# Reshaping a minibinder against a DUF952 domain-containing protein

The starting design is an 87-residue minibinder that lays its second helix and the edge of a sheet against the target, a DUF952 domain-containing protein from Gammaproteobacteria. All structures and binding effects here are model predictions, not experimental findings.

Target: MSYLYRVVPKKDWIEALSRGRVPRCPADSRRDRVHMNELVDVELVANLWFSVEEEPVALEVDVSGLTECLRWEARAEEPYGIWPNLYVEGIPAERVVRVLQLKKDIGNAGTGGFMLGETFNG

Starting design: MAEIVEIKLSKGYSLVYNLDTKWVVLKRGDKVLMYSPRIAQVAREGEAEKYINRVVAQAYMKFKPDPEVLEQIREGWRKIAEIALSQ

Co-folded model of the target and the binder:
């Protein structure tokens, strides 16, 4: 797999376009690395950690050139497998190959949350 | 009239699956804690267990529920995956 994902507020992606790197969130700064996700995680993360006002987007990141900085790690107190972490100052904007939109799906019953709106439903 | 399945868990938690919209909601009392749209799709793709592990990990990271509740969240989502496959 050469793609990993990061959900960020739209403002952080806009900043990345001008600065060349995605700014770290506070947790990433404290741990001195950037936590990444797989595609299957995107909607879970968006719905748990983001508000509609933040206008979150999912960055699709080509990590094939970053393998020396990529580690799949377990957290000490979490029984639920390994997670990809990039040991970089920030995701290089040039590595973002696609910006995936998240739409708040209200549904017919008015219940729902962020959902990827395109071909990534498969 | 929406068709739903509710699975009551310990400590006031519950899971609600809407068979029409395919959303799963984890609640405590009236407070919605998690939303998830993918269980039916991932179950059809044979990937339900991987997805459920991610749901459980996210619930743990966000809410740190008692281990009993966390196990019930896992088992409840498994039941929902089975229901989704029967559709």
């Amino acid at each position: 797999m050469s793609y990993l994902y990061r959900v960020v507020p739209k403002k952080d992606w806009i900043e990345a376009l001008s600065r060349g790197r995605v700014p770290r969130c506070p947790a990433d700064s404290r741990r001195d690395r950037v936590h990444m996700n797989e595609l299957v995680d995107v909607e879970l993360v968006a719905n748990l950690w983001f508000s509609v006002e933040e206008e979150p987007v999912a960055l699709e990141v080509d990590v094939s050139g970053l393998t020396e900085c990529l580690r799949w790690e377990a957290r000490a107190e979490e029984p639920y497998g390994i997670w990809p972490n990039l040991y970089v100052e920030g995701i290089p904007a040039e590595r973002v190959v696609r910006v995936l939109q998240l739409k708040k799906d209200i549904g017919n019953a008015g219940t729902g949350g962020f959902m990827l709106g395109e071909t990534f439903n498969g | 009239m929406a068709e739903i399945v509710e699975i009551k868990l310990s400590k006031g938690y519950s899971l609600v699956y809407n068979l029409d919209t395919k959303w799963v909601v984890l609640k405590r009392g009236d407070k919605v804690l998690m939303y998830s749209p993918r269980i039916a799709q991932v179950a059809r793709e044979g990937e339900a267990e991987k997805y459920i592990n991610r749901v459980v990990a996210q619930a743990y990271m966000k809410f740190k529920p008692d281990p009993e509740v966390l196990e019930q969240i896992r088992e409840g989502w498994r039941k929902i995956a089975e229901i989704a496959l029967s559709q």

The binder's helix 2 runs past the target's Leu44, Leu48, Trp49, Tyr80 and Trp83, with acidic residues nearby. Its strands 3 and 4 reach the target loop around Gly112. Below, replaced residues always belong to the binder and their contact partners to the target. Each mutant is made from, and compared with, the best design so far.

## 1. Positions 38 and 58

Loop residue Arg38 forms a salt bridge with Glu43. In helix 2, Gln58 touches Leu48 and hydrogen-bonds to Trp49. Will the target be bound less tightly after Arg38Tyr and Gln58Phe?

Yes, less tightly, the model predicts. Phe58 spreads across a largely hydrophobic patch, while Tyr38 touches Val40 and hydrogen-bonds to Glu43. Losing the salt bridge may outweigh the added packing, though either replacement could be responsible.

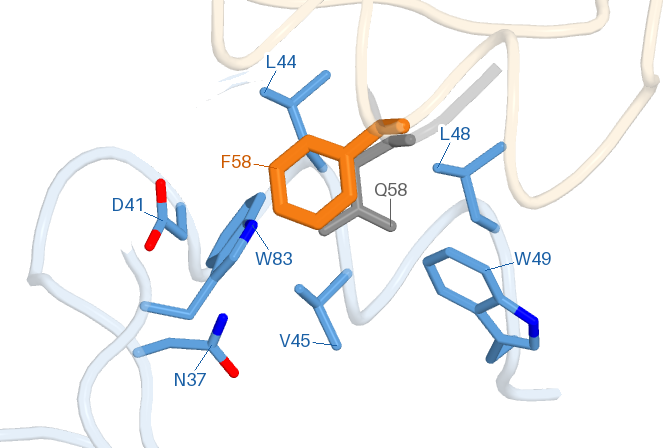
Gln58Phe near Leu44, Leu48, Trp49 and Trp83, with the old side chain gray, the new one orange and target residues blue. In every panel, a dashed line is a polar contact in that particular model; a bond that most other predictions lack is treated as absent in the text.

## 2. Position 36

Ser36, on strand 4, grazes Leu44. If Ser36Ile were made, would you call the result a stronger or weaker binder?

Stronger, by prediction, and it becomes the best design so far. Ile36 itself still only grazes Leu44, but the binder's Met34 and Gln58 now pack there, so the benefit may be indirect.

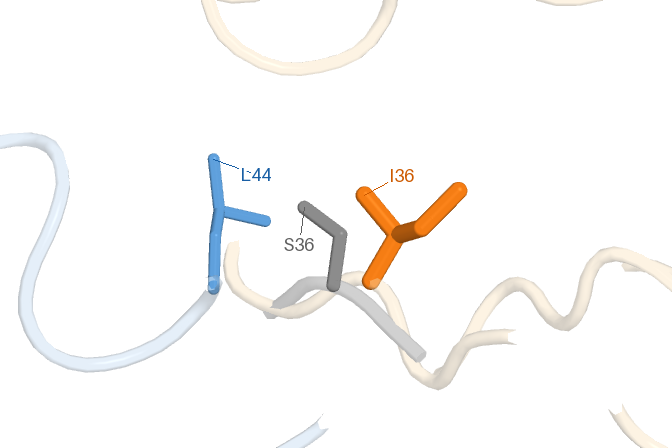
Ser36Ile beside the target's Leu44.

## 3. Position 54

Arg54, in helix 2, forms salt bridges with Glu38 and Asp41 and rests against Val40 and Trp83. What is the expected binding outcome of Arg54His?

Probably unchanged binding, so arginine stays. His54 keeps the packing and hydrogen-bonds to Asp41, which may offset the lost salt bridges.

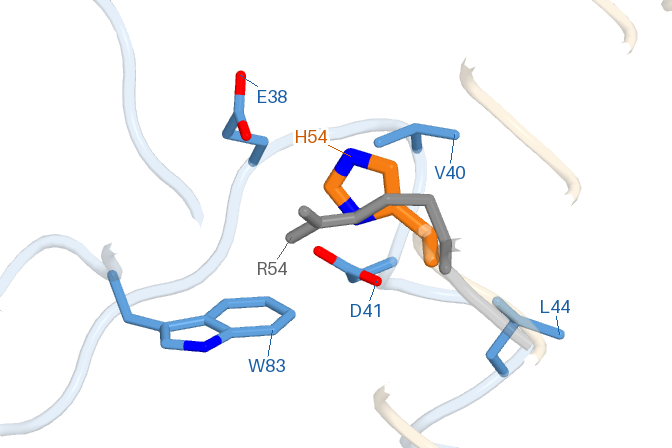
Arg54His with Glu38, Val40, Asp41 and Trp83.

## 4. Positions 58 and 61

Gln58 now lies against Leu44 and Leu48, and Met61, a helical turn away, against Trp83. Does combining Gln58Phe with Met61Arg reduce the binder's hold on the target?

No, the predicted hold becomes firmer, and both are carried forward. Phe58 covers Asp41, Leu44, Val45, Leu48, Trp49 and Trp83. Arg61 packs against both tryptophans and forms a salt bridge with Glu78, despite the target's like-charged Arg75 nearby. Either or both could explain the gain.

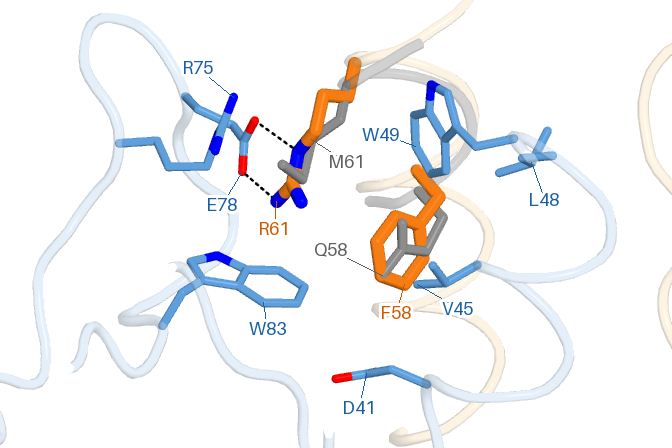
Gln58Phe and Met61Arg among Leu48, Trp49, Arg75, Glu78 and Trp83.

## 5. Position 58

Phe58 sits among the target's leucines and tryptophans. Does Phe58Asn give better affinity than the best design so far has?

No, about equal predicted affinity, and phenylalanine remains. Asn58 touches Leu44 and Leu48 and hydrogen-bonds to Asp41. That bond may compensate for the smaller contact surface.

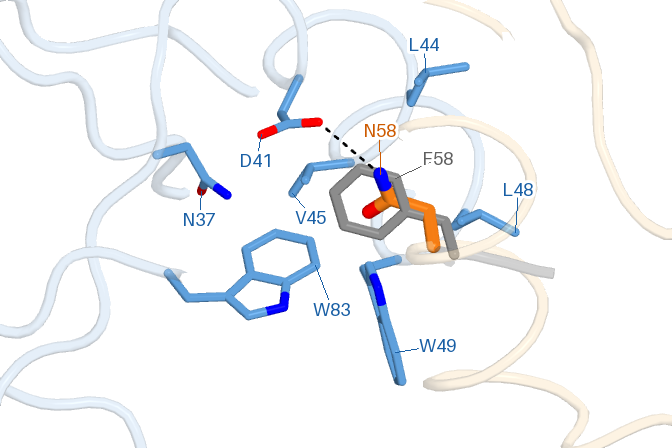
Phe58Asn near Asp41, Leu44 and Leu48.

## 6. Positions 54 and 60

Arg54 pairs with Glu38 and Asp41. Further along the helix, Tyr60 packs against Glu78 and Tyr80 and hydrogen-bonds to the Glu77 backbone. Will the target be bound less tightly after Arg54Ala and Tyr60His?

Yes, far less tightly in the model, so neither is kept. Ala54 touches only Trp83, and His60 keeps the packing without the hydrogen bond. Leaving the acidic pair without a polar partner at 54 is a plausible cause, though His60 may contribute.

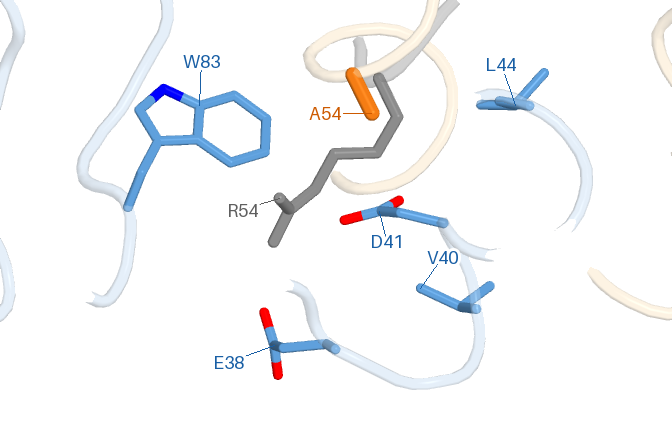
Arg54Ala facing Glu38, Asp41 and Trp83.

## 7. Positions 51 and 61

Tyr51, in helix 2, covers Val40 and Leu44, while Arg61 pairs with Glu78. Would Tyr51Arg with Arg61Glu make a stronger or weaker binder?

Much weaker, as computed, and both are dropped. Arg51 still touches Leu44 and hydrogen-bonds to the Val40 backbone. Glu61 gains a salt bridge with Arg75 but sits near the like-charged Glu78 and leaves Trp83. Reduced packing at either position, or the repulsion, could be costly.

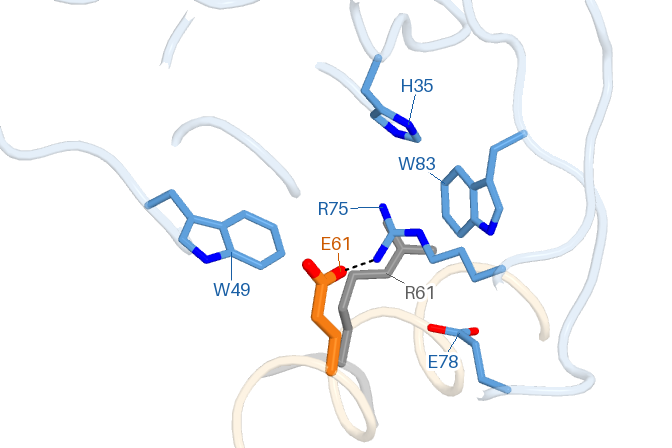
Arg61Glu among Trp49, Arg75, Glu78 and Trp83.

## 8. Position 58

Phe58 reaches from Asp41 across the leucines to Trp83. What is the expected outcome of Phe58Val?

Probably greatly diminished binding, so phenylalanine stays. Val58 retains Leu44, Leu48 and Trp49 but misses Asp41, Val45 and Trp83. It offers neither the ring's reach nor asparagine's hydrogen bond, and its branched shape suits helices poorly, which together may explain the loss.

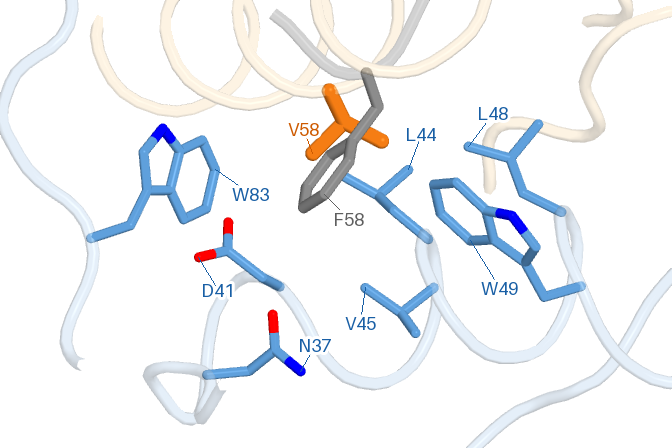
Phe58Val near Leu44, Leu48, Trp49 and Trp83.

## 9. Positions 41 and 61

Gln41, in helix 1, brushes Phe120. Arg61 lies against Trp49, Arg75 and Trp83 and pairs with Glu78. Do Gln41Leu and Arg61Asp loosen the binder's hold?

Yes, the modelled hold is greatly reduced, and the mutant is discarded. Leu41 makes no lasting contact. Asp61 pairs with Arg75 but loses the tryptophans and Glu78, making it the likelier cause.

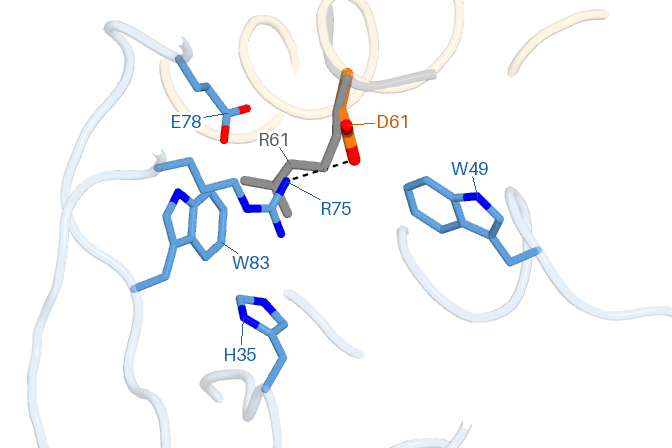
Arg61Asp with Trp49, Arg75, Glu78 and Trp83.

## 10. Positions 61 and 74

Arg61 spans the tryptophans and Glu78, whereas Arg74, in helix 3, only skims Tyr80. Do Arg61Ser and Arg74Gln give better affinity?

No, poorer predicted affinity, so both arginines remain. Ser61 hardly reaches Trp49 or Glu78, and Gln74 has no stable partner. The lost length and charge at 61 probably matter more, although the pairing leaves that uncertain.

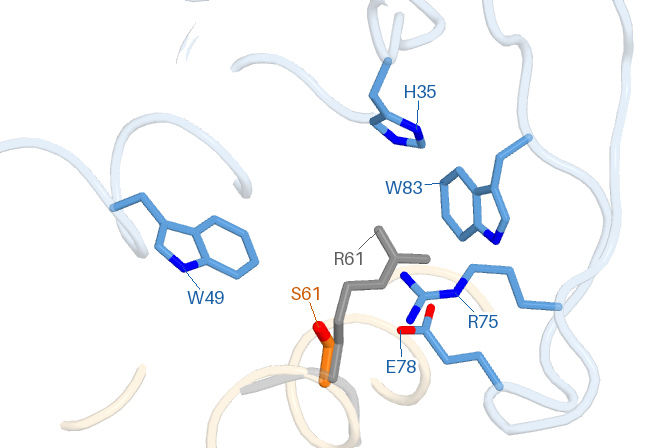
Arg61Ser near Trp49, Glu78 and Trp83.

## 11. Positions 32 and 36

On strand 4, Val32 has no lasting target contact, and Ile36 now packs against Leu44. Will the target be bound less tightly after Val32Arg and Ile36Ser?

No, more tightly by prediction, making this the best design so far. Arg32 hydrogen-bonds to the Gly110 backbone, while the restored Ser36 only brushes Leu44. Elsewhere, the binder's Trp23 gains Thr111 and its Asn53 bonds to the Tyr80 backbone. Arginine's reach to the loop may help, but its effect is not isolated.

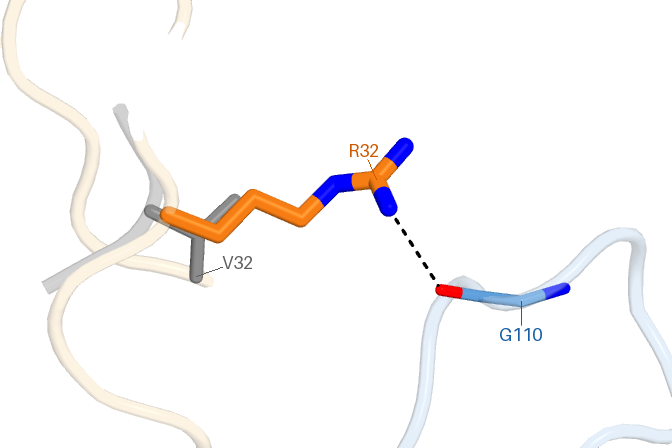
Val32Arg beside the target's Gly110.

## 12. Positions 25 and 35

Val25, on strand 3, touches Thr111. Tyr35, on strand 4, touches Asn47, Thr111 and Gly112. Would Val25Ser with Tyr35Thr make a stronger or weaker binder?

Neither; the prediction is comparable to before, and the pair is not adopted. Ser25 makes only slight contact, while Thr35 keeps Asn47 and hydrogen-bonds to the Thr111 backbone. Polar contact may stand in for lost packing.

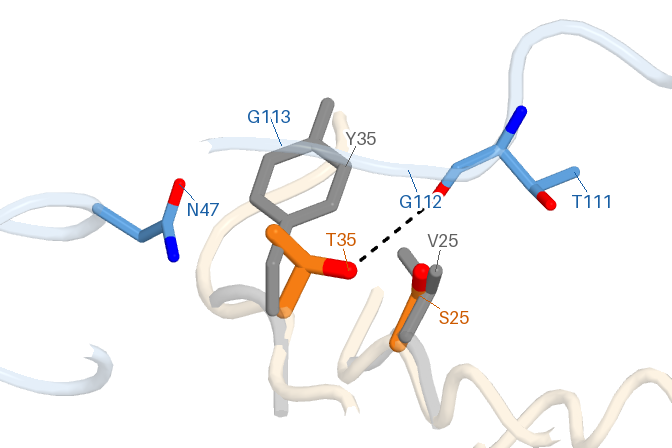
Val25Ser and Tyr35Thr near Asn47, Thr111 and Gly112.

## 13. Position 41

Gln41 now grazes the target's terminal Gly122. What is the expected outcome of Gln41Val?

Probably unchanged binding, and glutamine stays. Val41 has no persistent contact, suggesting that this position contributes little.

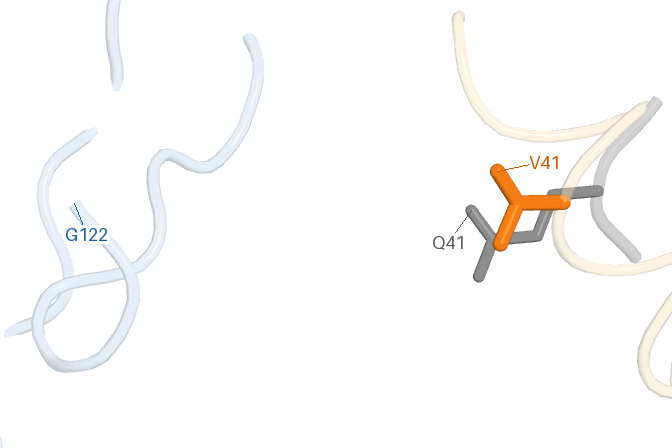
Gln41Val with the target's Gly122.

## 14. Position 21

Loop residue Thr21 rests against Asn108. Does Thr21Tyr reduce the binder's hold?

No, the computed hold is about the same, so threonine remains. Tyr21 also rests against Asn108, and the ring finds no new partner. The binder's nearby Trp23 loses its hydrogen bond to Asp105 without evident cost.

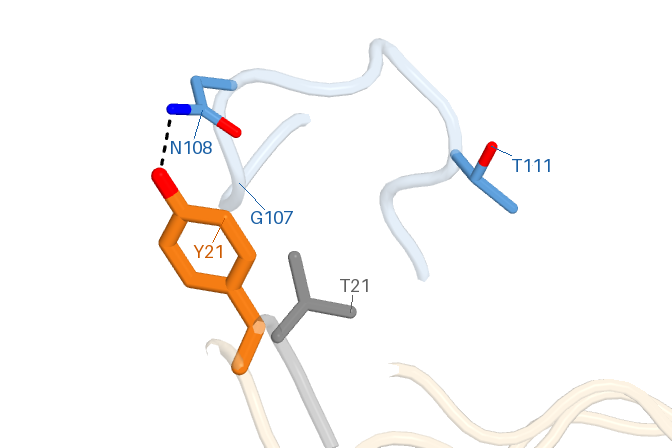
Thr21Tyr near Gly107, Asn108 and Thr111.

## 15. Positions 38 and 54

Arg38 forms a salt bridge with Glu43, and Arg54 with Glu38 and Asp41. Do Arg38Asn and Arg54Tyr give better affinity?

No, far poorer predicted affinity, and both are rejected. The model cannot place this mutant reliably, so its contacts are unknown. Removing both positive charges from this acidic stretch may be too much at once.

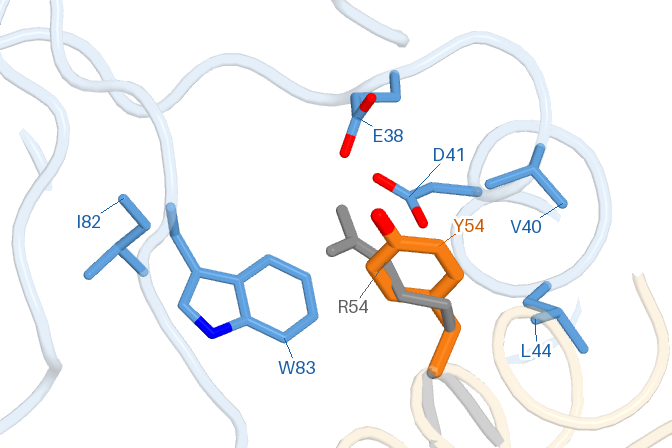
Arg54Tyr, laid onto the earlier design's pose, near Glu38, Asp41 and Trp83.

## 16. Positions 50 and 60

In helix 2, Lys50 pairs with Glu38, and Tyr60 lies against Glu78 and Tyr80. Will the target be bound less tightly after Lys50Asn and Tyr60Arg?

Yes, much less tightly in the model, so neither is kept. Asn50 loses steady contact. Arg60 stays against Tyr80 and forms a salt bridge with Glu78, while the binder's Arg61 stops packing on that glutamate. The lost Glu38 pairing or competition between neighboring arginines could be responsible.

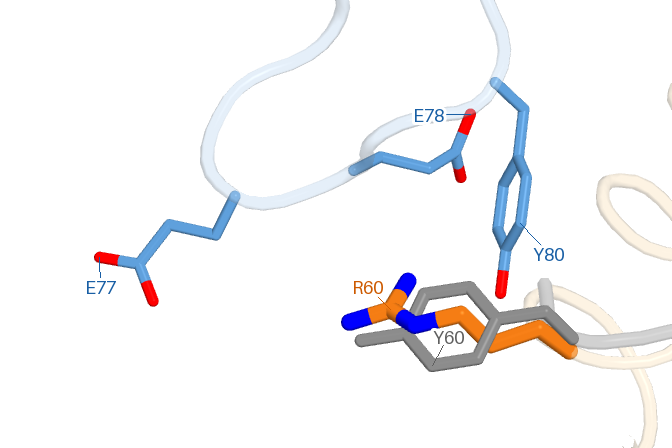
Tyr60Arg beside Glu77, Glu78 and Tyr80.

## 17. Position 35

Tyr35 packs against Asn47, Thr111 and Gly112. Would Tyr35Phe make a stronger or weaker binder?

Neither; predicted binding is comparable, and tyrosine stays. Phe35 keeps the same partners, so the hydroxyl appears dispensable.

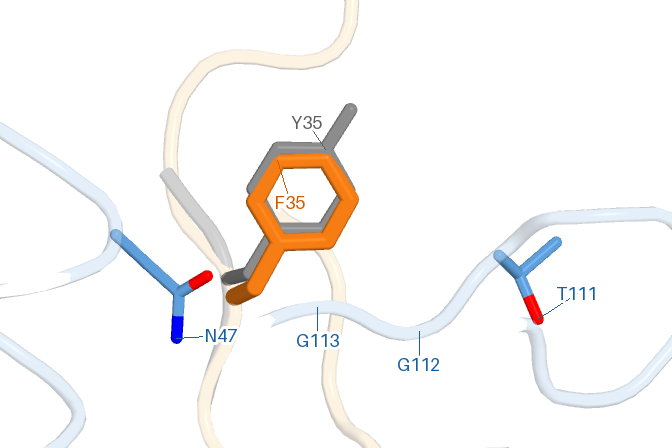
Tyr35Phe with Asn47, Thr111 and Gly112.

## 18. Position 63

Phe63, in helix 2, touches Leu48. What is the expected outcome of Phe63Leu?

Probably unchanged binding, leaving phenylalanine in place. Leu63 no longer touches the target consistently, which suggests this contact is peripheral.

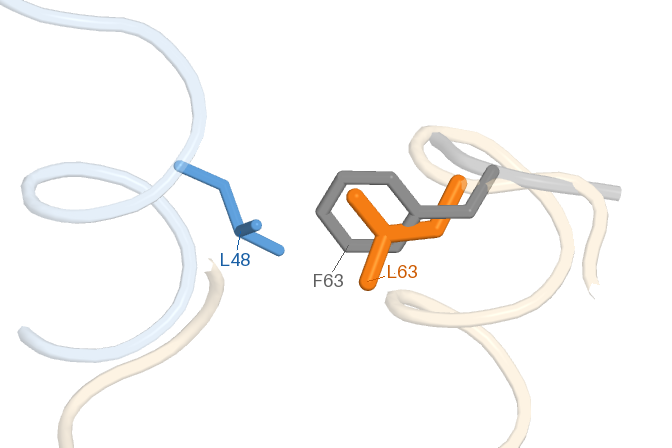
Phe63Leu beside the target's Leu48.

## 19. Positions 18 and 57

Asn18, on strand 2, brushes Asn108 and Thr111. Ala57, in helix 2, sits against Tyr80 and Trp83. Do Asn18Tyr and Ala57Met loosen the binder's hold?

Yes, the predicted hold is reduced, and both are dropped. Tyr18 packs against Thr111 while the binder's Trp23 loses that contact, and Met57 keeps alanine's partners. Crowding is possible at either site, but the contacts do not settle it.

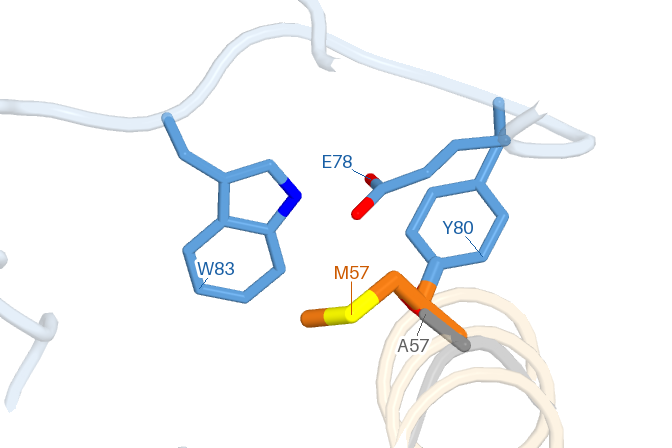
Ala57Met near Glu78, Tyr80 and Trp83.

## What the target wants from a binder

The best design overall is mutant 11, which differs from the start by Val32Arg, Gln58Phe and Met61Arg. It is predicted to bind far better, with a confidently modelled interface.

Final design: MAEIVEIKLSKGYSLVYNLDTKWVVLKRGDKRLMYSPRIAQVAREGEAEKYINRVVAFAYRKFKPDPEVLEQIREGWRKIAEIALSQ

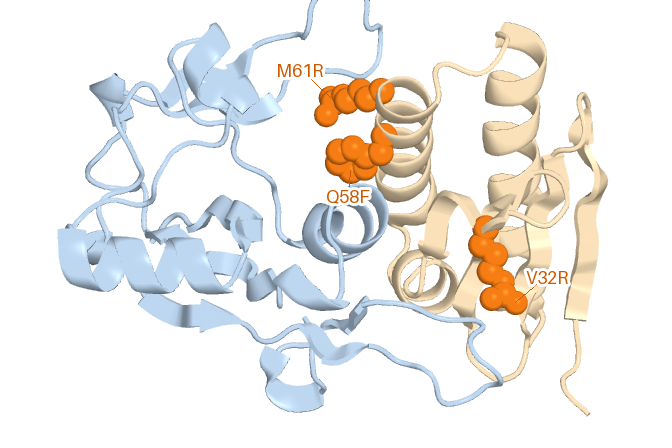
The whole final complex, with the target pale blue, the binder pale orange and side chains that differ from the start as orange spheres.

The predictions favor an interface carried by helix 2. Binder position 58 suits phenylalanine across the target's leucines and tryptophans, or asparagine bonding to Asp41, but not valine. Position 54 suits arginine or histidine, both able to engage Asp41. At 61, the evidence from paired replacements favors a long, positive side chain reaching Trp83 and Glu78 over acidic or short ones.

Around this core, the predictions favor keeping the binder's Arg38 and Lys50 opposite target acids, aromatic rings at 51 and 60, and a small residue at 57, although each was changed only alongside another position. Arginine at 32 offers a link to the target's Gly110 loop, and positions 21, 25, 35, 41 and 63 tolerate some change. The main things to avoid appear to be stripping polar partners from the target's Glu38, Asp41 and Glu43, and giving up packing near Trp83 with nothing in return.